The target is a bacterial PIN domain-containing protein. Its site is a mostly helical surface where hydrophobic side chains lie among acidic ones, next to a loop with exposed backbone.

Target sequence: MRLLLDTVILIYAVESPERLSKRAIAALENPENILELSAVSLSEIAIKTALGKLKVSAALARQAVEDLDIRILPYTAGHAFHLFDLPLHHSDPFDRQIIAQAMHERIPIVTCDEKFSLYNGIKLVW

The starting minibinder, of 66 residues: MAFDSAEEIARAMERAKSEGDVEAFAFLLIVFRRNLYRFPPSPEEVEEFEREAEEMWEELKRELAQ

Folding the sequences together gives this model.
Amino acid sequence: MRLLLDTVILIYAVESPERLSKRAIAALENPENILELSAVSLSEIAIKTALGKLKVSAALARQAVEDLDIRILPYTAGHAFHLFDLPLHHSDPFDRQIIAQAMHERIPIVTCDEKFSLYNGIKLVW
Amino acid sequence: MAFDSAEEIARAMERAKSEGDVEAFAFLLIVFRRNLYRFPPSPEEVEEFEREAEEMWEELKRELAQ
């Protein structure tokens, strides 16, 4: 099944794997799952690393994507238009864009963020 | 770099273990288990990897509990 990874899931996998739930680890380990990461997540990592809030280099992020066979999901106008109708449960613009993508594509999100459960019609893995 | 064999993943895991990089080891374990169907190891190799992986995972949990 297609699974969209929340940004923090990639970060945990490379920096703090003990923070991943057993269900998240099982989802990452299952080769029948097509793991996807939003292009927005790469931007989020780059921006937060530049601000000193994360310590994930471009090389480390690229390596993790390659090692897990993660497909990068482009952020399209169709995804952005879905954002116009997204309820305001989050203030984080990266999270809102990722949620809009998951709803538009109708794919589950792997996330530890309880606020994601506030959106109707989205499946979560944690 | 993409891995072409279970032995390549295992060698990367052994390097992480020898360097004490428990986070890299845990990440590589996910990669290893995800790729078992592509690179079927011998039963003996599976048992050894599973033993080493469990030991390192328990070590990671112990280090964080301190």

Every statement about binding here comes from a calculation on a predicted structure, and nothing is measured.

The binder presents its second helix to the site. Its Phe27 sits among target Ala13, Val14, Ala64, Asp67 and Leu68, while its Ile30 rests on target Leu28 and Glu29, and its Val31 on target Asp67 and Leu68. Further along, binder Arg33, Arg34 and Tyr37 face the region around target Glu29 and Pro31. From the third helix, Trp57 covers target Pro17, Glu18 and Ile25. Each variant is made from, and compared with, the baseline, meaning the best design so far.

R33H+Y37M is predicted to impair binding. In the baseline, binder Arg33 forms a salt bridge with target Glu29, and binder Tyr37 lies against target Pro31. Histidine is shorter and mostly uncharged, and methionine offers no ring to the proline. Either loss could matter, but the variant cannot be placed reliably on the target.

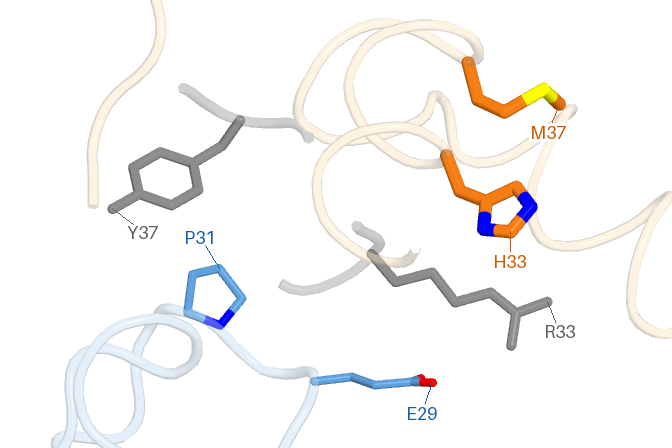
R33H+Y37M laid onto the baseline pose, with old side chains in gray, new ones in orange, and target Glu29 and Pro31 in blue. The close-ups each come from a single predicted structure, whose polar contacts are dashed; the text counts only contacts that most of the models share.

The calculation disfavors A26I+R34A+L64N. Binder Arg34 normally hydrogen-bonds to the backbone of target Leu28, Asn30, Asn33 and Leu68, which an alanine side chain cannot do. That is a plausible cause, although the new pose is uncertain and the other substitutions alter residues touching target Pro17 and Glu18.

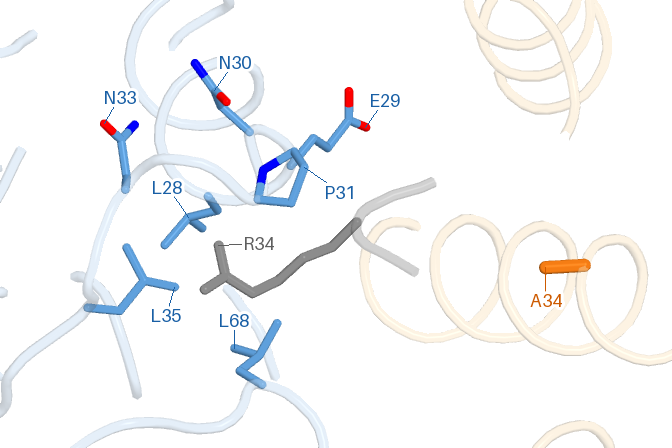
R34A overlaid on the baseline pose, near target Leu28, Asn30, Asn33 and Leu68.

A26S is predicted to be neutral and is not kept. It adds a hydroxyl to a small binder side chain that touches target Pro17. The modelled complex is unreliable, so whether serine preserves that contact is unknown.

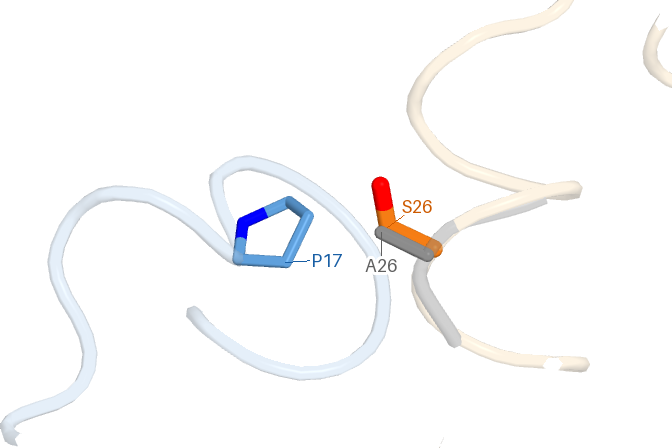
A26S beside target Pro17.

I30E+R33N+R34L is predicted to be deleterious. It removes both arginines' polar interactions and puts a carboxylate where binder Ile30 meets target Leu28 and Glu29. No dependable pose emerges, but so negative a shift in charge probably suits this acidic site poorly.

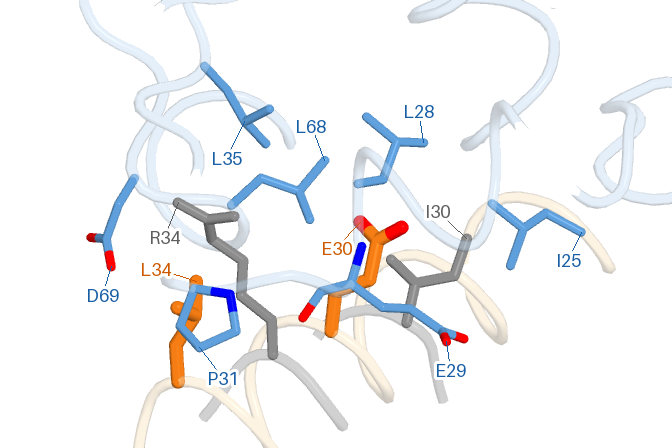
R34L and I30E on the baseline pose, with target Leu28, Glu29, Pro31 and Leu68.

With I30E+Y37S, predicted binding weakens. Both arginines remain, yet the binder's placement is again uncertain. Glutamate may be unwelcome beside target Leu28 and Glu29, and serine is probably too small to replace tyrosine against target Pro31; the two effects cannot be separated.

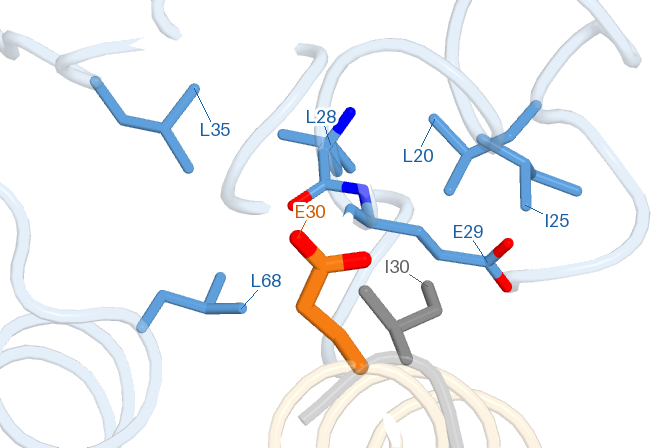
I30E superimposed on the baseline pose, among target Ile25, Leu28 and Glu29.

E23V makes no appreciable difference to predicted binding, and the baseline stands. Valine lies against target Glu15 and Pro17 just as the binder's glutamate does, suggesting that this position has no need of a negative charge.

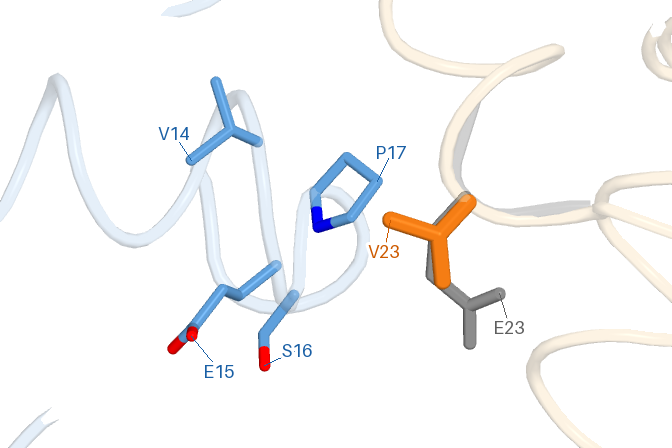
E23V next to target Glu15 and Pro17.

The calculation is indifferent to E23S+Y37T, so neither substitution is kept. Binder Ser23 trades the glutamate's packing for a hydrogen bond to the backbone of target Glu15, while binder Thr37 only grazes target Pro31. A gain may offset a loss, or both may be unimportant.

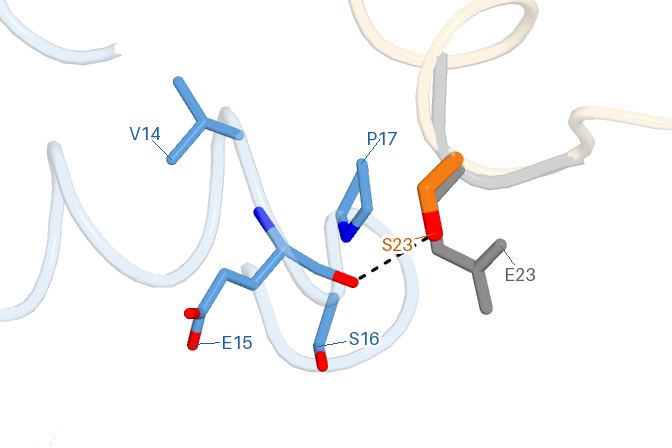
E23S alongside target Val14, Glu15, Ser16 and Pro17.

R34Y is predicted to impair binding. This single substitution isolates binder Arg34, and without it no trustworthy complex forms in the model. Tyrosine supplies bulk, but its lone hydroxyl presumably cannot replace a guanidinium group that donates hydrogen bonds to several target backbone carbonyls at once.

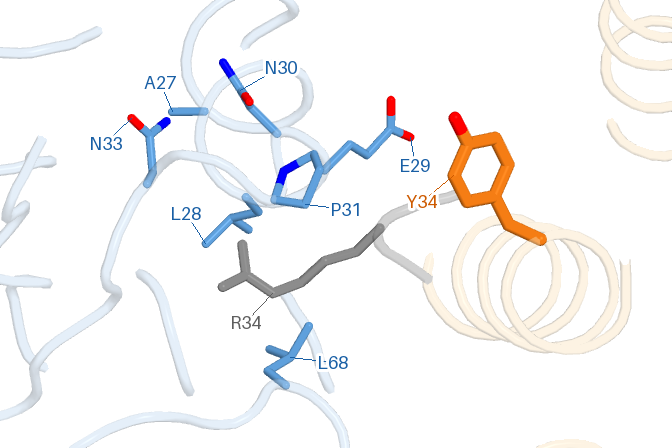
R34Y laid onto the baseline pose, facing target Leu28, Asn30, Asn33 and Leu68.

E14Q+E23S+N35H is predicted to improve binding greatly and becomes the baseline. Binder Ser23 touches target Glu15 and hydrogen-bonds to its backbone. Binder position 14 has no lasting target contact before or after, and His35 gives up the asparagine's marginal contact with target Asp67 and Asp69. Elsewhere, binder Tyr37 gains contact with target Glu29 and binder Arg38 with target Pro31, while binder Arg34 loses its hydrogen bond to target Leu68. Removing two negative charges may help against an acidic surface, but no single substitution can take the credit, especially as E23S also appears in a neutral variant.

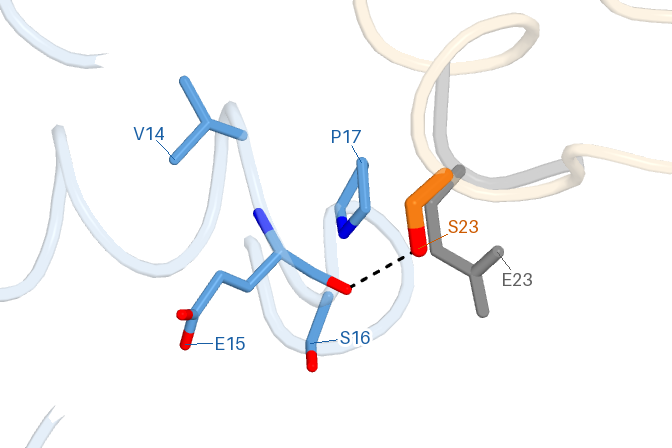
E23S with the target stretch from Val14 to Pro17.

A26F+R34E is strongly disfavored by the calculation. Glutamate cannot donate the hydrogen bonds that binder Arg34 makes to target Leu28, Asn30 and Asn33, and phenylalanine may crowd target Pro17. Both explanations are inferences, since the variant has no reliable pose.

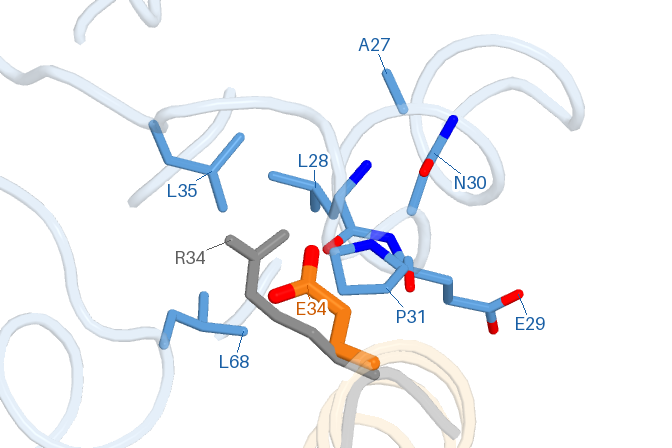
R34E overlaid on the baseline pose, near target Leu28, Glu29, Asn30 and Pro31.

R33N is predicted to be highly deleterious. The baseline's Arg33 both lies against target Glu29 and pairs with its charge. The new geometry is uncertain, but short, neutral asparagine cannot form that salt bridge, which points to the pairing as a major support of the interface.

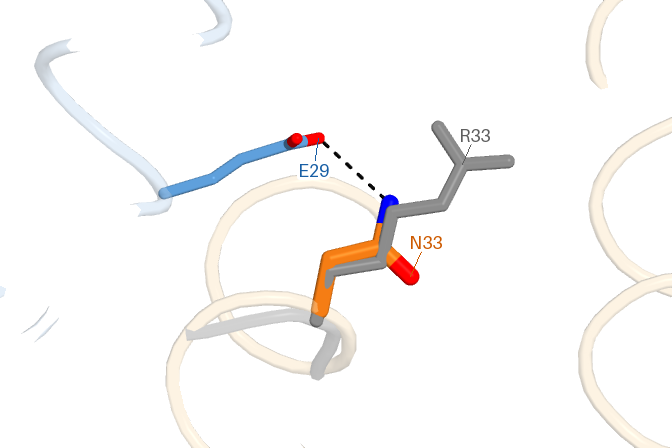
R33N opposite target Glu29.

For R33A+R34E, predicted binding falls sharply. The binder loses the side chains behind both the salt bridge and the cluster of backbone hydrogen bonds, and the model finds no convincing placement. The added carboxylate may also repel target Glu29.

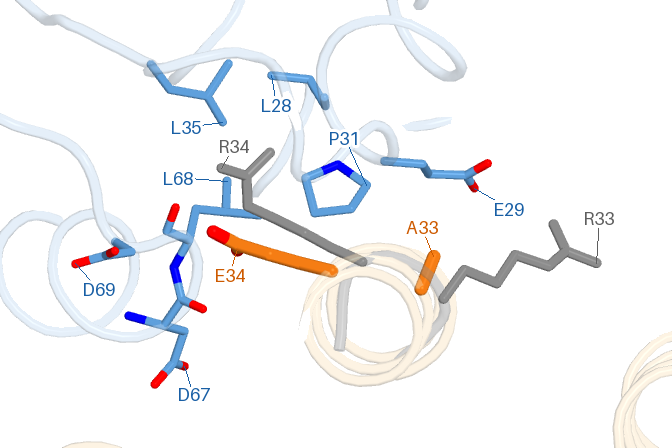
R33A+R34E on the baseline pose, with target Leu28, Glu29, Pro31 and Leu35.

Y37H is disfavored by the calculation. Histidine keeps the contact with target Pro31 and replaces the tyrosine's packing against target Glu29 with a hydrogen bond to that residue's backbone. The larger ring's surface seems to be worth more here than the added polar bond.

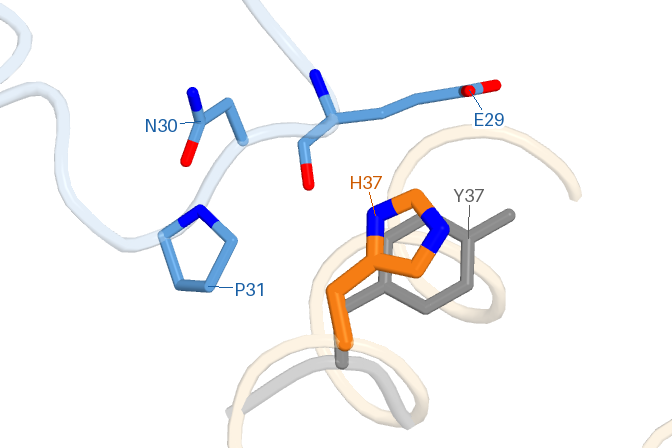
Y37H beside target Glu29, Asn30 and Pro31.

A26D+F27G is predicted to impair binding severely. Glycine removes the binder ring seated among target Ala13, Val14, Ala64 and Leu68 and may loosen the helix, while aspartate brings a charge up to target Pro17. Losing the ring is the likelier cause, but the substitutions come together and leave the pose unresolved.

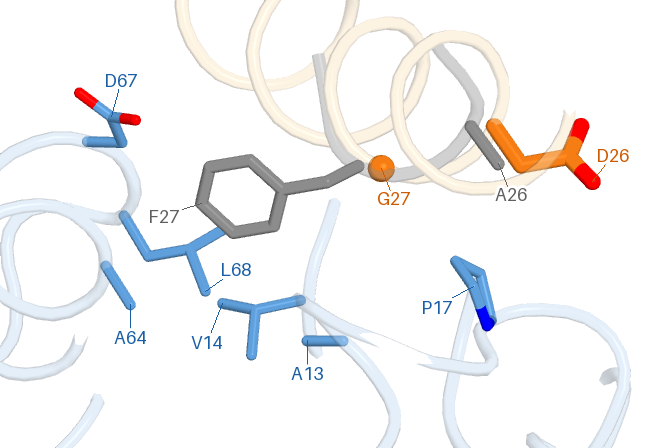
A26D+F27G amid target Ala13, Val14, Pro17, Ala64, Asp67 and Leu68.

M1S+A2R is predicted to be beneficial, and both substitutions are carried forward. In the preceding baseline, the binder's first two residues only brush the target. Ser1 remains marginal, but Arg2 lies along target Gln63 and forms a salt bridge with target Asp67. That pairing is a plausible source of the gain, though A2R is not tested alone.

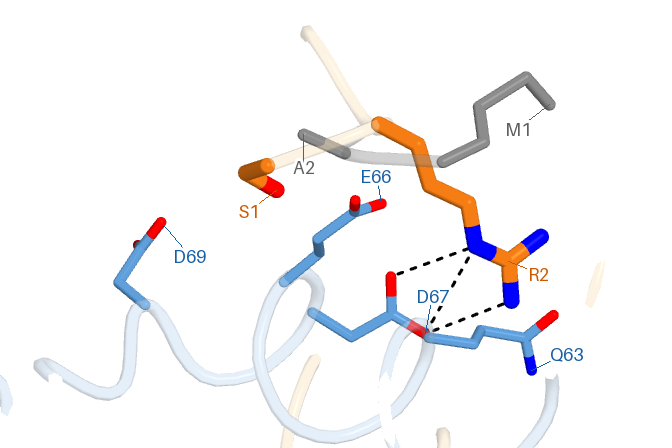
M1S+A2R near target Gln63, Glu66, Asp67 and Asp69.

The calculation favors A26Q, which joins the baseline. Glutamine rests against target Pro17 as alanine does, with no new partner. Its longer side chain may cover the proline more fully, but the contacts do not explain the gain.

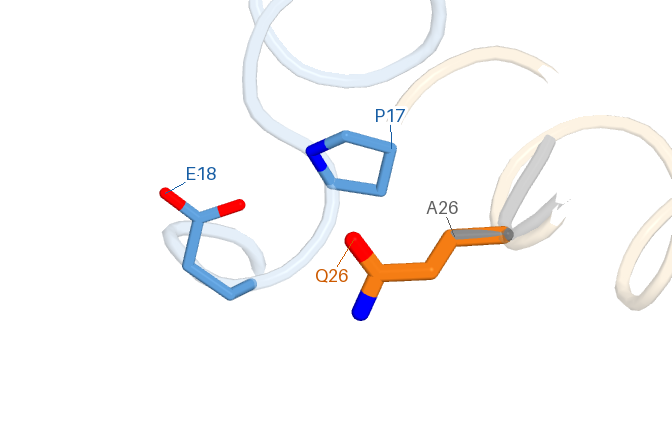
A26Q next to target Pro17 and Glu18.

The best design overall carries M1S+A2R+E14Q+E23S+A26Q+N35H. It is predicted to bind far better than the starting design, and its interface is modelled with confidence.

Final sequence: SRFDSAEEIARAMQRAKSEGDVSAFQFLLIVFRRHLYRFPPSPEEVEEFEREAEEMWEELKRELAQ

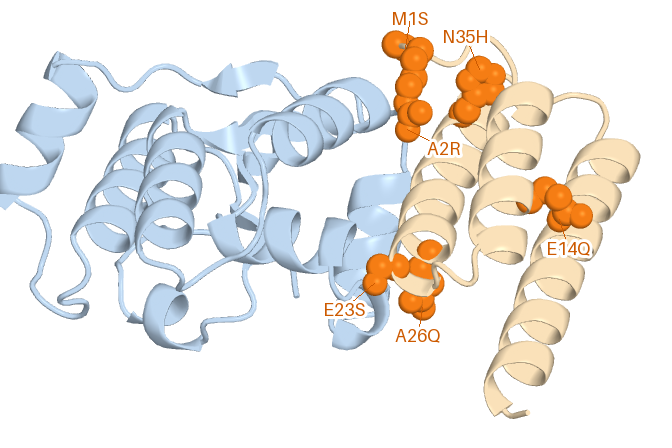
The whole final complex, with the target in pale blue, the binder in pale orange and side chains that differ from the start as orange spheres.

For this target, the predictions favor a helix with a hydrophobic center and arginines alongside. Binder Phe27, Ile30 and Val31 supply that center, although the first two are changed only in combinations and Val31 is untested. Single substitutions give firmer support to binder Arg33 for pairing with target Glu29, binder Arg34 for bonding to the backbone of target Leu28, Asn30 and Asn33, and binder Tyr37 for covering target Glu29 and Pro31.

Around this center, the predictions favor glutamine at binder position 26 against target Pro17 and, less directly, arginine at position 2 near target Asp67. Binder position 23 is tolerant, with serine able to reach the backbone of target Glu15. The changes to avoid, by these calculations, are replacing binder Arg33 or Arg34, shrinking its aromatic side chains at 27 or 37, and putting acidic residues at 26, 30 or 34, which appear only in disfavored combinations.